The binder covered a surface of small ribosomal subunit protein uS8, from Candidatus Daviesbacteria, formed mostly by loops, with neighbouring strands and the end of a helix. Exposed aromatic and methionine side chains lay there among acidic residues and accessible backbone groups.

Target sequence: MVMDTIGDLLIRIKNSYMARRGETEALYSKMALKICELLVNEGYIASCEKKDHKIKIVLKYDSSGSSMSRGEPAITGVKRISKPGRRVYKSKNLLPYVFEGMGVAIISTPKGIMTDKKARKEGVGGEVVAHVW

Starting binder, a 79-residue minibinder: DEMKKIARFAKIIKRAFEKKDVEFYEILKEYAEEEKVKFKKEDLPIFEKFLRHLKVRGIIDKKKFNEYLKAFKEFLEKQ

Predicted structure:
């Protein structure tokens, strides 16, 4: 039984990268799809597509690797920040930076799911869902 | 300890993005002097891995990847 659909999404993506897989799947939800679309826009995955009750996720590796193996994964790590029992909210001025902006923080705001950089531009704070880098 | 090295490299790369008219080698030299940091040959694979991560994400292109990697190798040889 999965009690944290977003946490499961992020861990499934991380584990699939660690296993050097070309693609993976996660359970569909509107929030999960928006997070996947954010990850595409930030270069962390190659593509995503809703298929029935799942999201098909194509992973992304550095093309300069050997022909027999995939190169460097686009995701090194993920960290679930806001959890049931310990929520983390930050105002626009207190939004975190991940590795000087080389990573991202996923922020859930009234205006939607966005990166810390976009949230600053939009002038909104929100719940810090996760860090990805 | 690898995460600390990656965080340091992120600061250096951010400075390179901010100082577009300064060669990356000089940014490395400036940072090393300011922070009193001596880079080691063991840092090279960590730096290269970080650069490949930035490249696959589209943050730097192949030209910048080669430029930064070459400069870091040269700095290791001369320091």
């Amino acid at each position: 039984m999965v009690m944290d659909t977003i946490g499961d999404l992020l861990i499934r993506i991380k584990n699939s990268y660690m296993a050097r897989r070309g693609e993976t799947e996660a359970l569909y939800s509107k929030m999960a799809l928006k997070i996947c679309e954010l990850l595409v826009n930030e270069g962390y995955i190659a593509s995503c597509e809703k298929k029935d009750h799942k999201i098909k996720i194509v992973l992304k590796y550095d093309s300069s690797g050997s022909s027999m193996s995939r190169g460097e994964p686009a995701i090194t790590g993920v960290k679930r920040i806001s959890k049931p029992g310990r929520r983390v909210y930050k105002s626009k001025n207190l939004l975190p930076y991940v590795f000087e902006g080389m990573g991202v923080a996923i922020i859930s705001t009234p205006k939607g799911i966005m990166t810390d950089k976009k949230a600053r531009k939009e002038g909104v704070g929100g719940e810090v869902v996760a860090h990805v880098w | 300890d690898e995460m600390k090295k990656i965080a340091r490299f992120a600061k250096i790369i951010k400075r390179a993005f901010e100082k577009k008219d300064v060669e990356f080698y000089e940014i490395l030299k400036e940072y090393a002097e300011e922070e009193k940091v001596k880079f080691k040959k063991e840092d090279l694979p960590i730096f290269e891995k970080f650069l490949r991560h930035l490249k696959v994400r589209g943050i730097i292109d192949k030209k910048k990847f080669n430029e930064y990697l070459k400069a870091f190798k040269e700095f290791l040889e001369k320091q």

Helix 1 of the binder ran along the target's Phe99, Glu100 and Met102. Helix 3 also touched Met102 and reached across to Tyr44, the Lys60–Asp62 loop and the stretch from Glu72 to Thr76. All structures and binding effects here were computed, and experiments would be needed to confirm them. Each variant was compared with its parent, the best design up to that point.

## Variant 1: K14F/K49L/R57N

K14F/K49L/R57N gave a large predicted loss, and the binder could not be placed reliably. In the parent, Lys14 formed a salt bridge with the target's Glu100, and Lys49 rested against Glu72. Arg57 hydrogen-bonded to target Tyr44 and to the backbone of Glu42 and Met102, a span that the shorter asparagine probably could not cover. All three replacements removed positive charge facing an acidic surface, but their effects could not be separated.

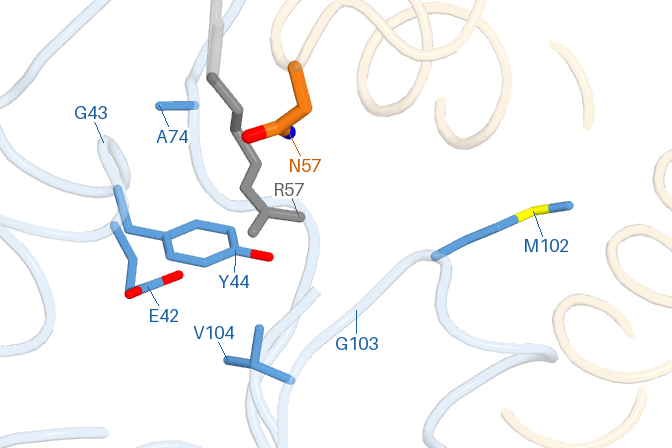
R57N near target Glu42, Tyr44 and Met102, with the old side chain in gray, the new one in orange and target residues in blue. Each close-up shows one of several predicted models, with close polar atoms joined by dashes; the text counts only contacts that most of the models share.

## Variant 2: K14R/H53Y/R57F

A large predicted loss followed K14R/H53Y/R57F, which left the binding position uncertain. Arginine preserved the charge at binder position 14, so helix 3 seemed the likelier source. There, His53 had hydrogen-bonded to target Thr76 and the Ala74 backbone, and tyrosine may have been too bulky for that spot. Phenylalanine could supply none of Arg57's hydrogen bonds.

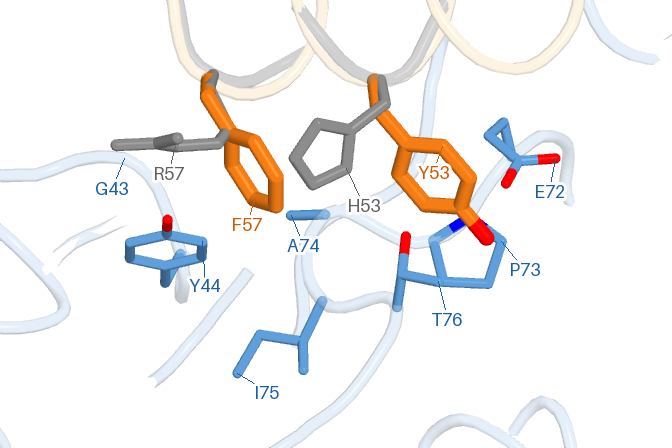
R57F and H53Y laid onto the parent's pose, near target Tyr44, Ala74 and Thr76.

## Variant 3: I6F/K49V/V56R

I6F/K49V/V56R produced a predicted loss. In helix 1, Phe6 kept isoleucine's contact with target Phe99 and added Thr76 and Trp133, while Val49 still touched Glu72. Val56 had lain against the target's Lys60, Tyr61, Asp62 and Ala74, with a backbone hydrogen bond to Lys60. Arg56 left Lys60 and Tyr61, bonded to the Ala74 backbone and paired with Asp62, which lost its salt bridge to binder Lys55. The new polar contacts may not have repaid the lost packing.

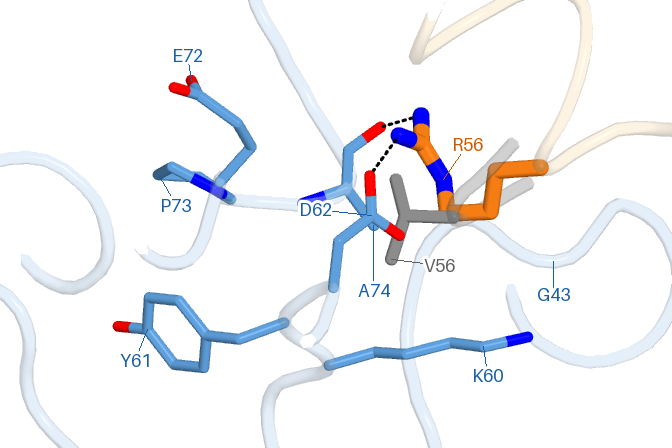
V56R beside target Lys60, Tyr61, Asp62 and Ala74.

## Variant 4: V56L

V56L left predicted binding essentially unchanged. Leucine met the same target residues as valine and retained the backbone hydrogen bond to Lys60, suggesting room for a slightly longer aliphatic side chain. Elsewhere, binder Lys49 gained a salt bridge to Glu72, Lys55 lost its own to Asp62, and Met3 and Arg52 shed some packing. Val56 remained in the parent.

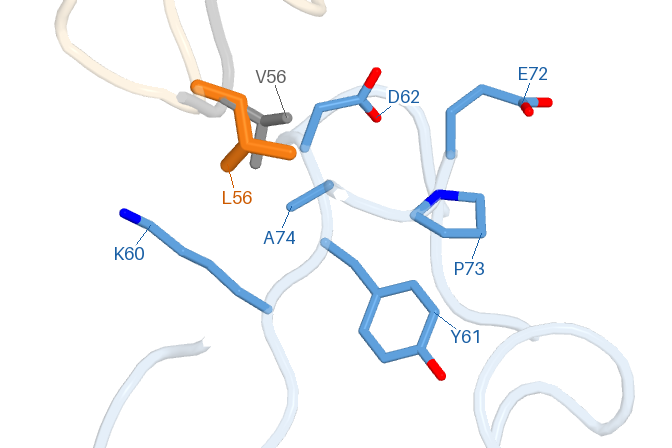
V56L against the target's Lys60–Asp62 loop and Ala74.

## Variant 5: I13R/K14E/R52Q

With I13R/K14E/R52Q came a large predicted loss and no dependable model of the complex. Each replacement had a plausible cost. Arg13 put a charge where isoleucine had covered the target's nonpolar Met102, and Glu14 offered an acid to the acidic Glu100. Gln52 could not reproduce arginine's salt bridge to Asp62.

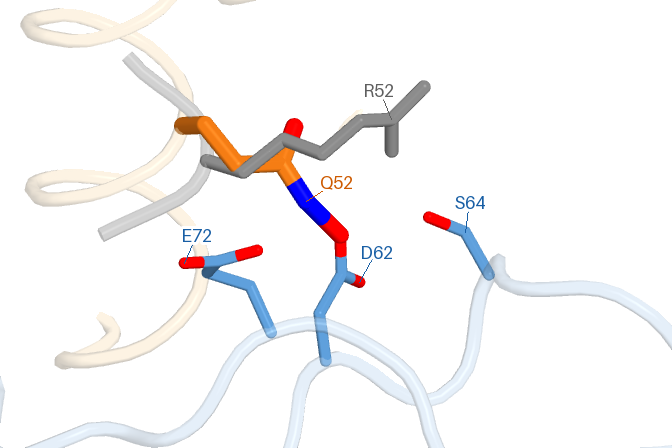
R52Q near target Asp62, Ser64 and Glu72.

## Variant 6: K14R/K55E/R57L

The outcome of K14R/K55E/R57L was a predicted loss. Arg14 maintained the salt bridge to target Glu100, whereas Glu55 turned the pairing with Asp62 into a close approach of like charges. Leu57 packed against Tyr44 and Ala74 but gave up arginine's hydrogen bonds. These two helix 3 replacements probably outweighed the extra contacts that binder Arg52 and His53 made nearby.

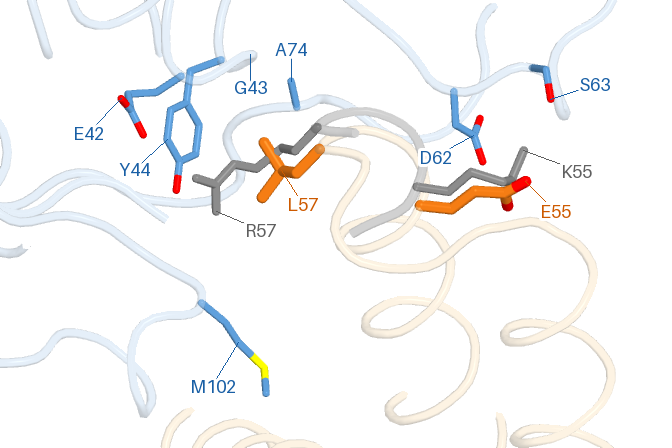
R57L and K55E near target Glu42, Tyr44, Asp62 and Met102.

## Variant 7: A10V/R52A/R57Y

A10V/R52A/R57Y led to a large predicted loss, with no convincing placement on the target. Valine added a branch where binder Ala10 had sat against Phe99 and Glu100, and Ala52 removed a charged partner of Asp62. Tyrosine could hardly replace the several hydrogen-bond donors of Arg57. Every variant lacking that arginine had now fared worse, although none had changed it alone.

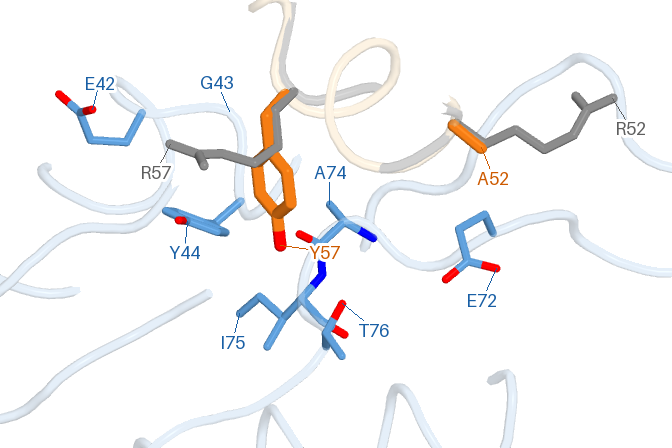
R57Y and R52A laid onto the parent's pose, near target Glu42, Tyr44 and Glu72.

## Variant 8: A10S

A10S brought a predicted gain and became the new parent. Serine kept alanine's contacts with target Phe99 and Glu100 and also reached Met102, while binder Phe50 drew away from that methionine. No new hydrogen bond appeared. A very small increase in size may have improved the fit of helix 1, but the contacts explained the gain only in part.

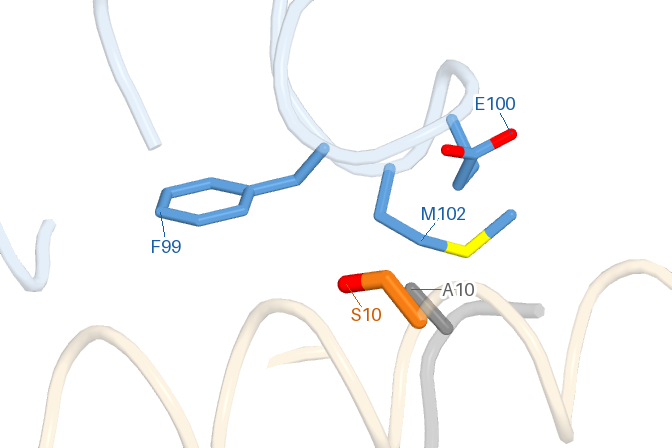
A10S beside target Phe99, Glu100 and Met102.

## Variant 9: S10A/K14P/R52K

For S10A/K14P/R52K, the predicted loss was large. Pro14 touched target Met102 in place of lysine's pairing with Glu100, and Lys52 stayed near Asp62 without a salt bridge. Binder residues 7 and 10 left Phe99, Met3 left Trp133, and Phe17 left Met102. Proline lacks the backbone NH that a helix needs, so distortion of helix 1 was a plausible contributor.

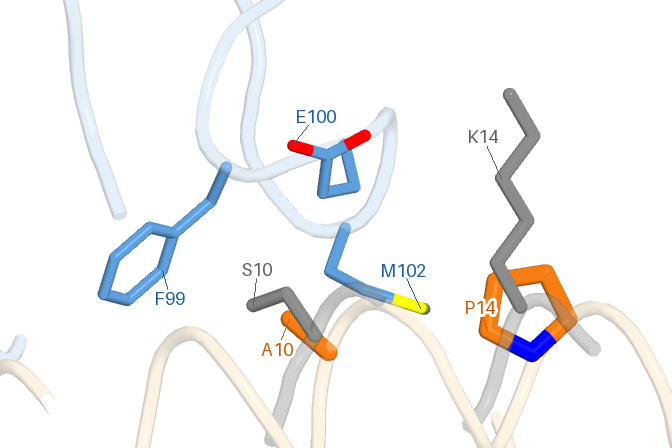
S10A and K14P along target Phe99, Glu100 and Met102.

## Variant 10: S10A/F17R/R52K

S10A/F17R/R52K resulted in a large predicted loss. Ala10 touched the same target residues as serine, although it reversed the earlier favourable replacement. Arg17 only grazed Met102, against which phenylalanine had packed, and Lys52 again formed no salt bridge with Asp62. Uncovering the methionine likely added to the cost, even though binder Phe50 regained contact with it.

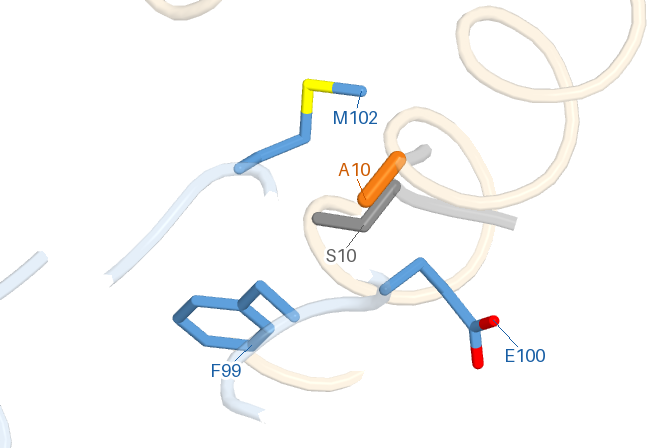
S10A next to target Phe99, Glu100 and Met102.

## Variant 11: R52H

R52H made no appreciable difference to predicted binding, and the parent was kept. Histidine exchanged arginine's salt bridge to target Asp62 for a hydrogen bond, stayed against Glu72 and also touched Ser64. This helix 3 position apparently did not require a full positive charge if it could still bond to Asp62.

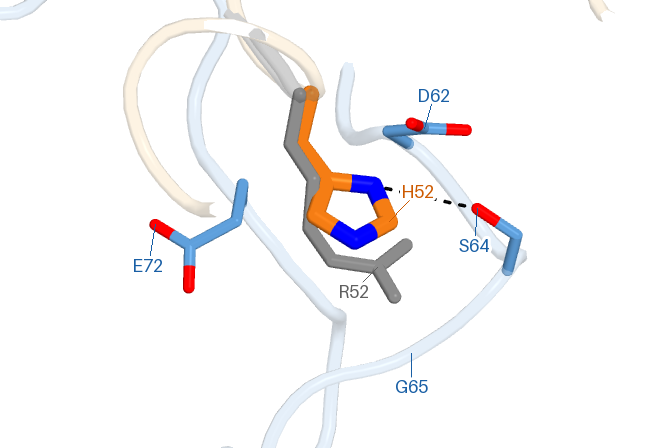
R52H among target Asp62, Ser64 and Glu72.

## Variant 12: K14Y

K14Y alone caused a large predicted loss. Tyrosine abandoned target Glu100, packed against Gly101 and Met102, and hydrogen-bonded to Lys117 and the Gly101 backbone. Meanwhile, binder Ala7 and Ser10 came off Phe99, and Met3 came off Trp133. The ring seemed to win its new contacts by shifting helix 1 away from the aromatic patch, at the added cost of the salt bridge.

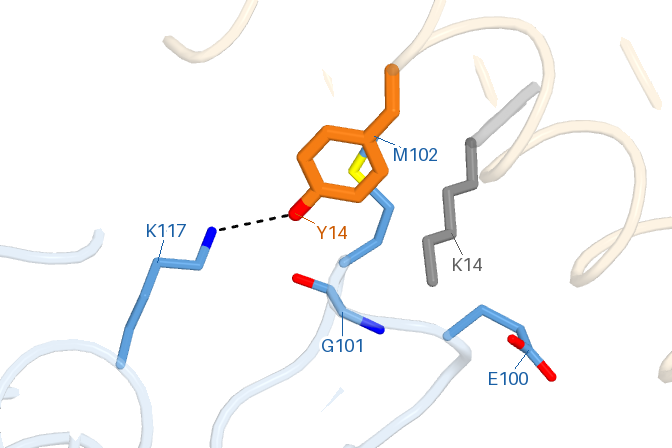
K14Y near target Glu100, Gly101, Met102 and Lys117.

## Variant 13: H53K

Predicted binding held about level with H53K, which was not carried forward. In this parent, His53 hydrogen-bonded to the backbone of target Ala74. Lysine instead formed a salt bridge with Glu72 and hydrogen bonds to Thr76 and the Pro73 backbone. The cost of ordering and desolvating a flexible, charged side chain may have cancelled their benefit.

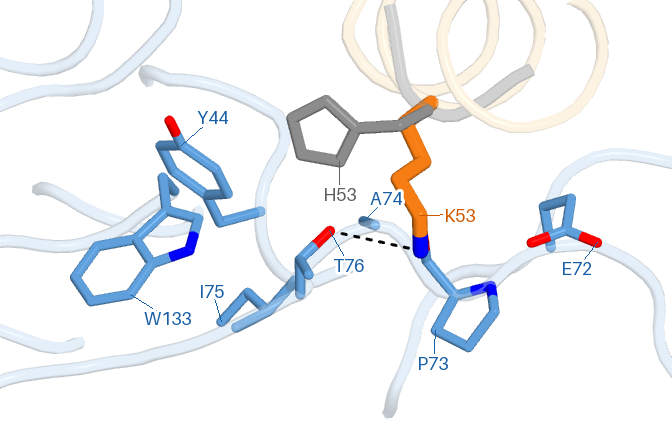
H53K along the target stretch from Glu72 to Thr76.

## Variant 14: S10M

The single replacement S10M gave a large predicted loss. Methionine touched target Glu100 and Met102 but no longer Phe99. Binder Ile13 lost Met102, although Ile6 and Phe50 picked it up, and Lys14 traded its salt bridge for a hydrogen bond to the Glu100 backbone. These shifts suggested that a long side chain at position 10 kept helix 1 from seating closely.

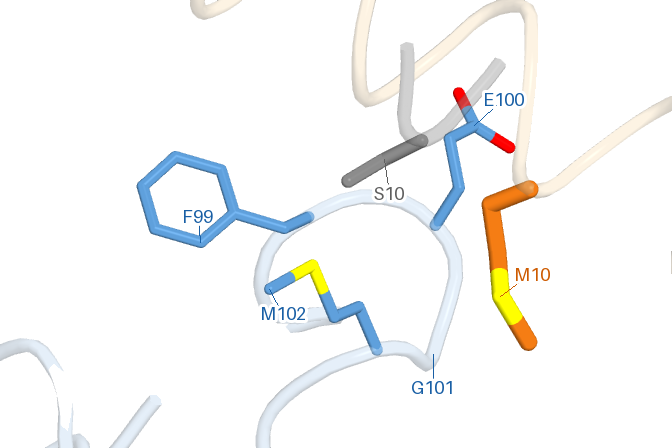
S10M facing the target's Phe99–Met102 loop.

## Variant 15: F50W/H53S/V56L

F50W/H53S/V56L yielded a predicted gain and took over as the parent. Phe50 had only brushed target Met102, whereas Trp50 packed against Thr76, Phe99, Met102 and Trp133. Ser53 gave up histidine's hydrogen bond and made only slight contact. Leu56 retained valine's packing partners, though not its backbone bond to Lys60. Since V56L had been neutral earlier, the larger ring filling a nonpolar space was the likeliest explanation. Ser53 may have made room for it, but F50W was never tested alone.

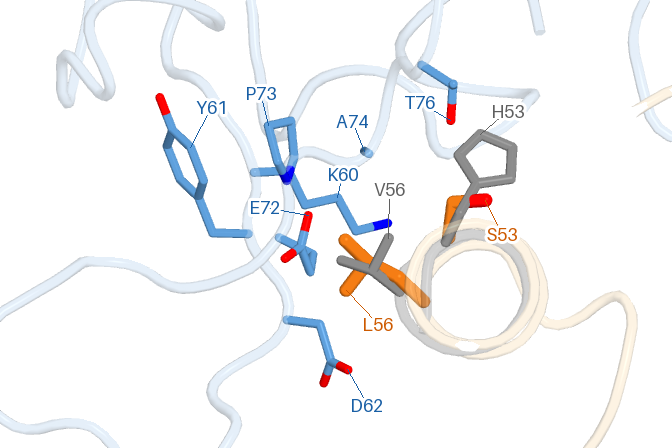
V56L and H53S near the target's Lys60–Asp62 loop, Ala74 and Thr76.

## Variant 16: E2T/S10I/K11I

A large predicted loss accompanied E2T/S10I/K11I. Glu2 had scarcely reached target Thr76, and Thr2 made no lasting contact. Ile11 added Met102 to lysine's contact with Glu100, but Ile10 left Phe99 and Glu100 and only skimmed Met102. Binder Ile6 and Ile13 also lost their packing. As with methionine, extra bulk at position 10 probably displaced helix 1.

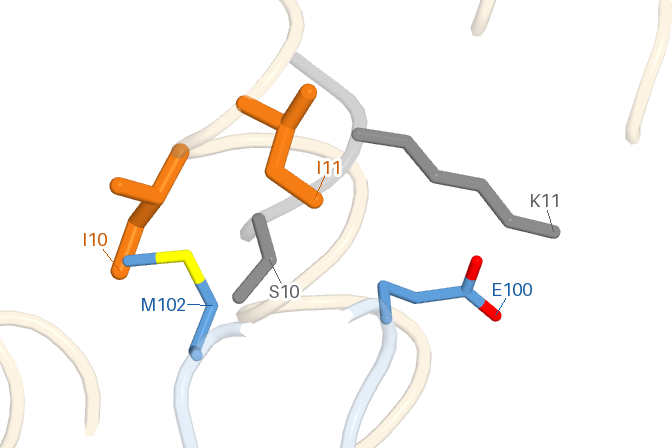
S10I and K11I near target Glu100 and Met102, with the parent laid onto the variant's pose.

## Variant 17: A7V/K49E/L56I

A7V/K49E/L56I showed a large predicted loss. Val7 still touched target Phe99, and Ile56 met the same residues as leucine. Glu49, however, placed a negative charge close to target Glu72, and binder Arg52 lost its packing against Asp62. Repulsion was the most evident cause, though the two β-branched replacements could also have strained their helices.

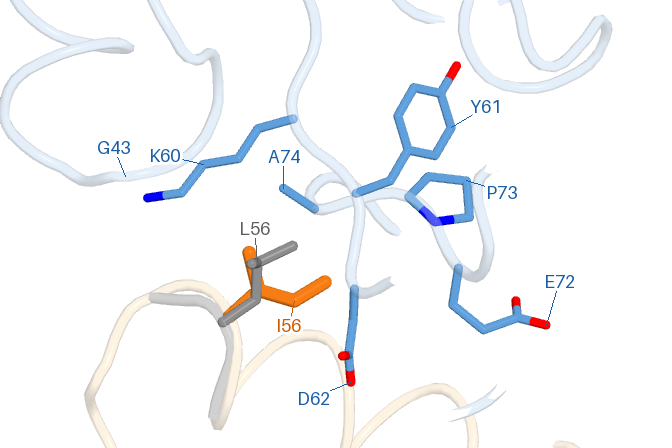
L56I beside target Lys60, Tyr61, Asp62 and Ala74.

## What the predictions favored

The best design was variant 15, carrying A10S/F50W/H53S/V56L. It showed a large predicted gain over the start, and its interface was modelled with confidence.

Final binder: DEMKKIARFSKIIKRAFEKKDVEFYEILKEYAEEEKVKFKKEDLPIFEKWLRSLKLRGIIDKKKFNEYLKAFKEFLEKQ

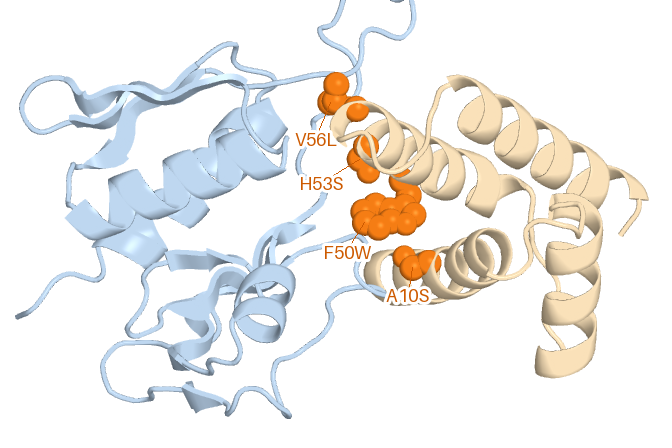
The final complex, with the target in pale blue, the binder in pale orange and side chains differing from the start as orange spheres.

On the target's Phe99, Met102 and Trp133, the predictions favored close nonpolar cover from binder Met3, Ile6, Ala7, Ile13, Phe17, Trp50 and Leu54. Position 10 needed to stay small, with serine preferred, and position 14 did best as lysine beside Glu100.

Along helix 3, they favored Arg57 bonding to target Tyr44 and the Glu42 and Met102 backbone, and valine or leucine at 56 against the Lys60–Asp62 loop. Target Asp62 and Glu72 suited lysines at 49 and 55, and arginine or histidine at 52. Position 53 accommodated histidine, lysine or serine.

The predictions argued against bulk at 10 and tyrosine at 14. On the evidence of combined replacements, they also disfavored losing Arg57, putting proline in helix 1, placing charges at 13 or 17 over Met102, and setting acids opposite Asp62, Glu72 or Glu100.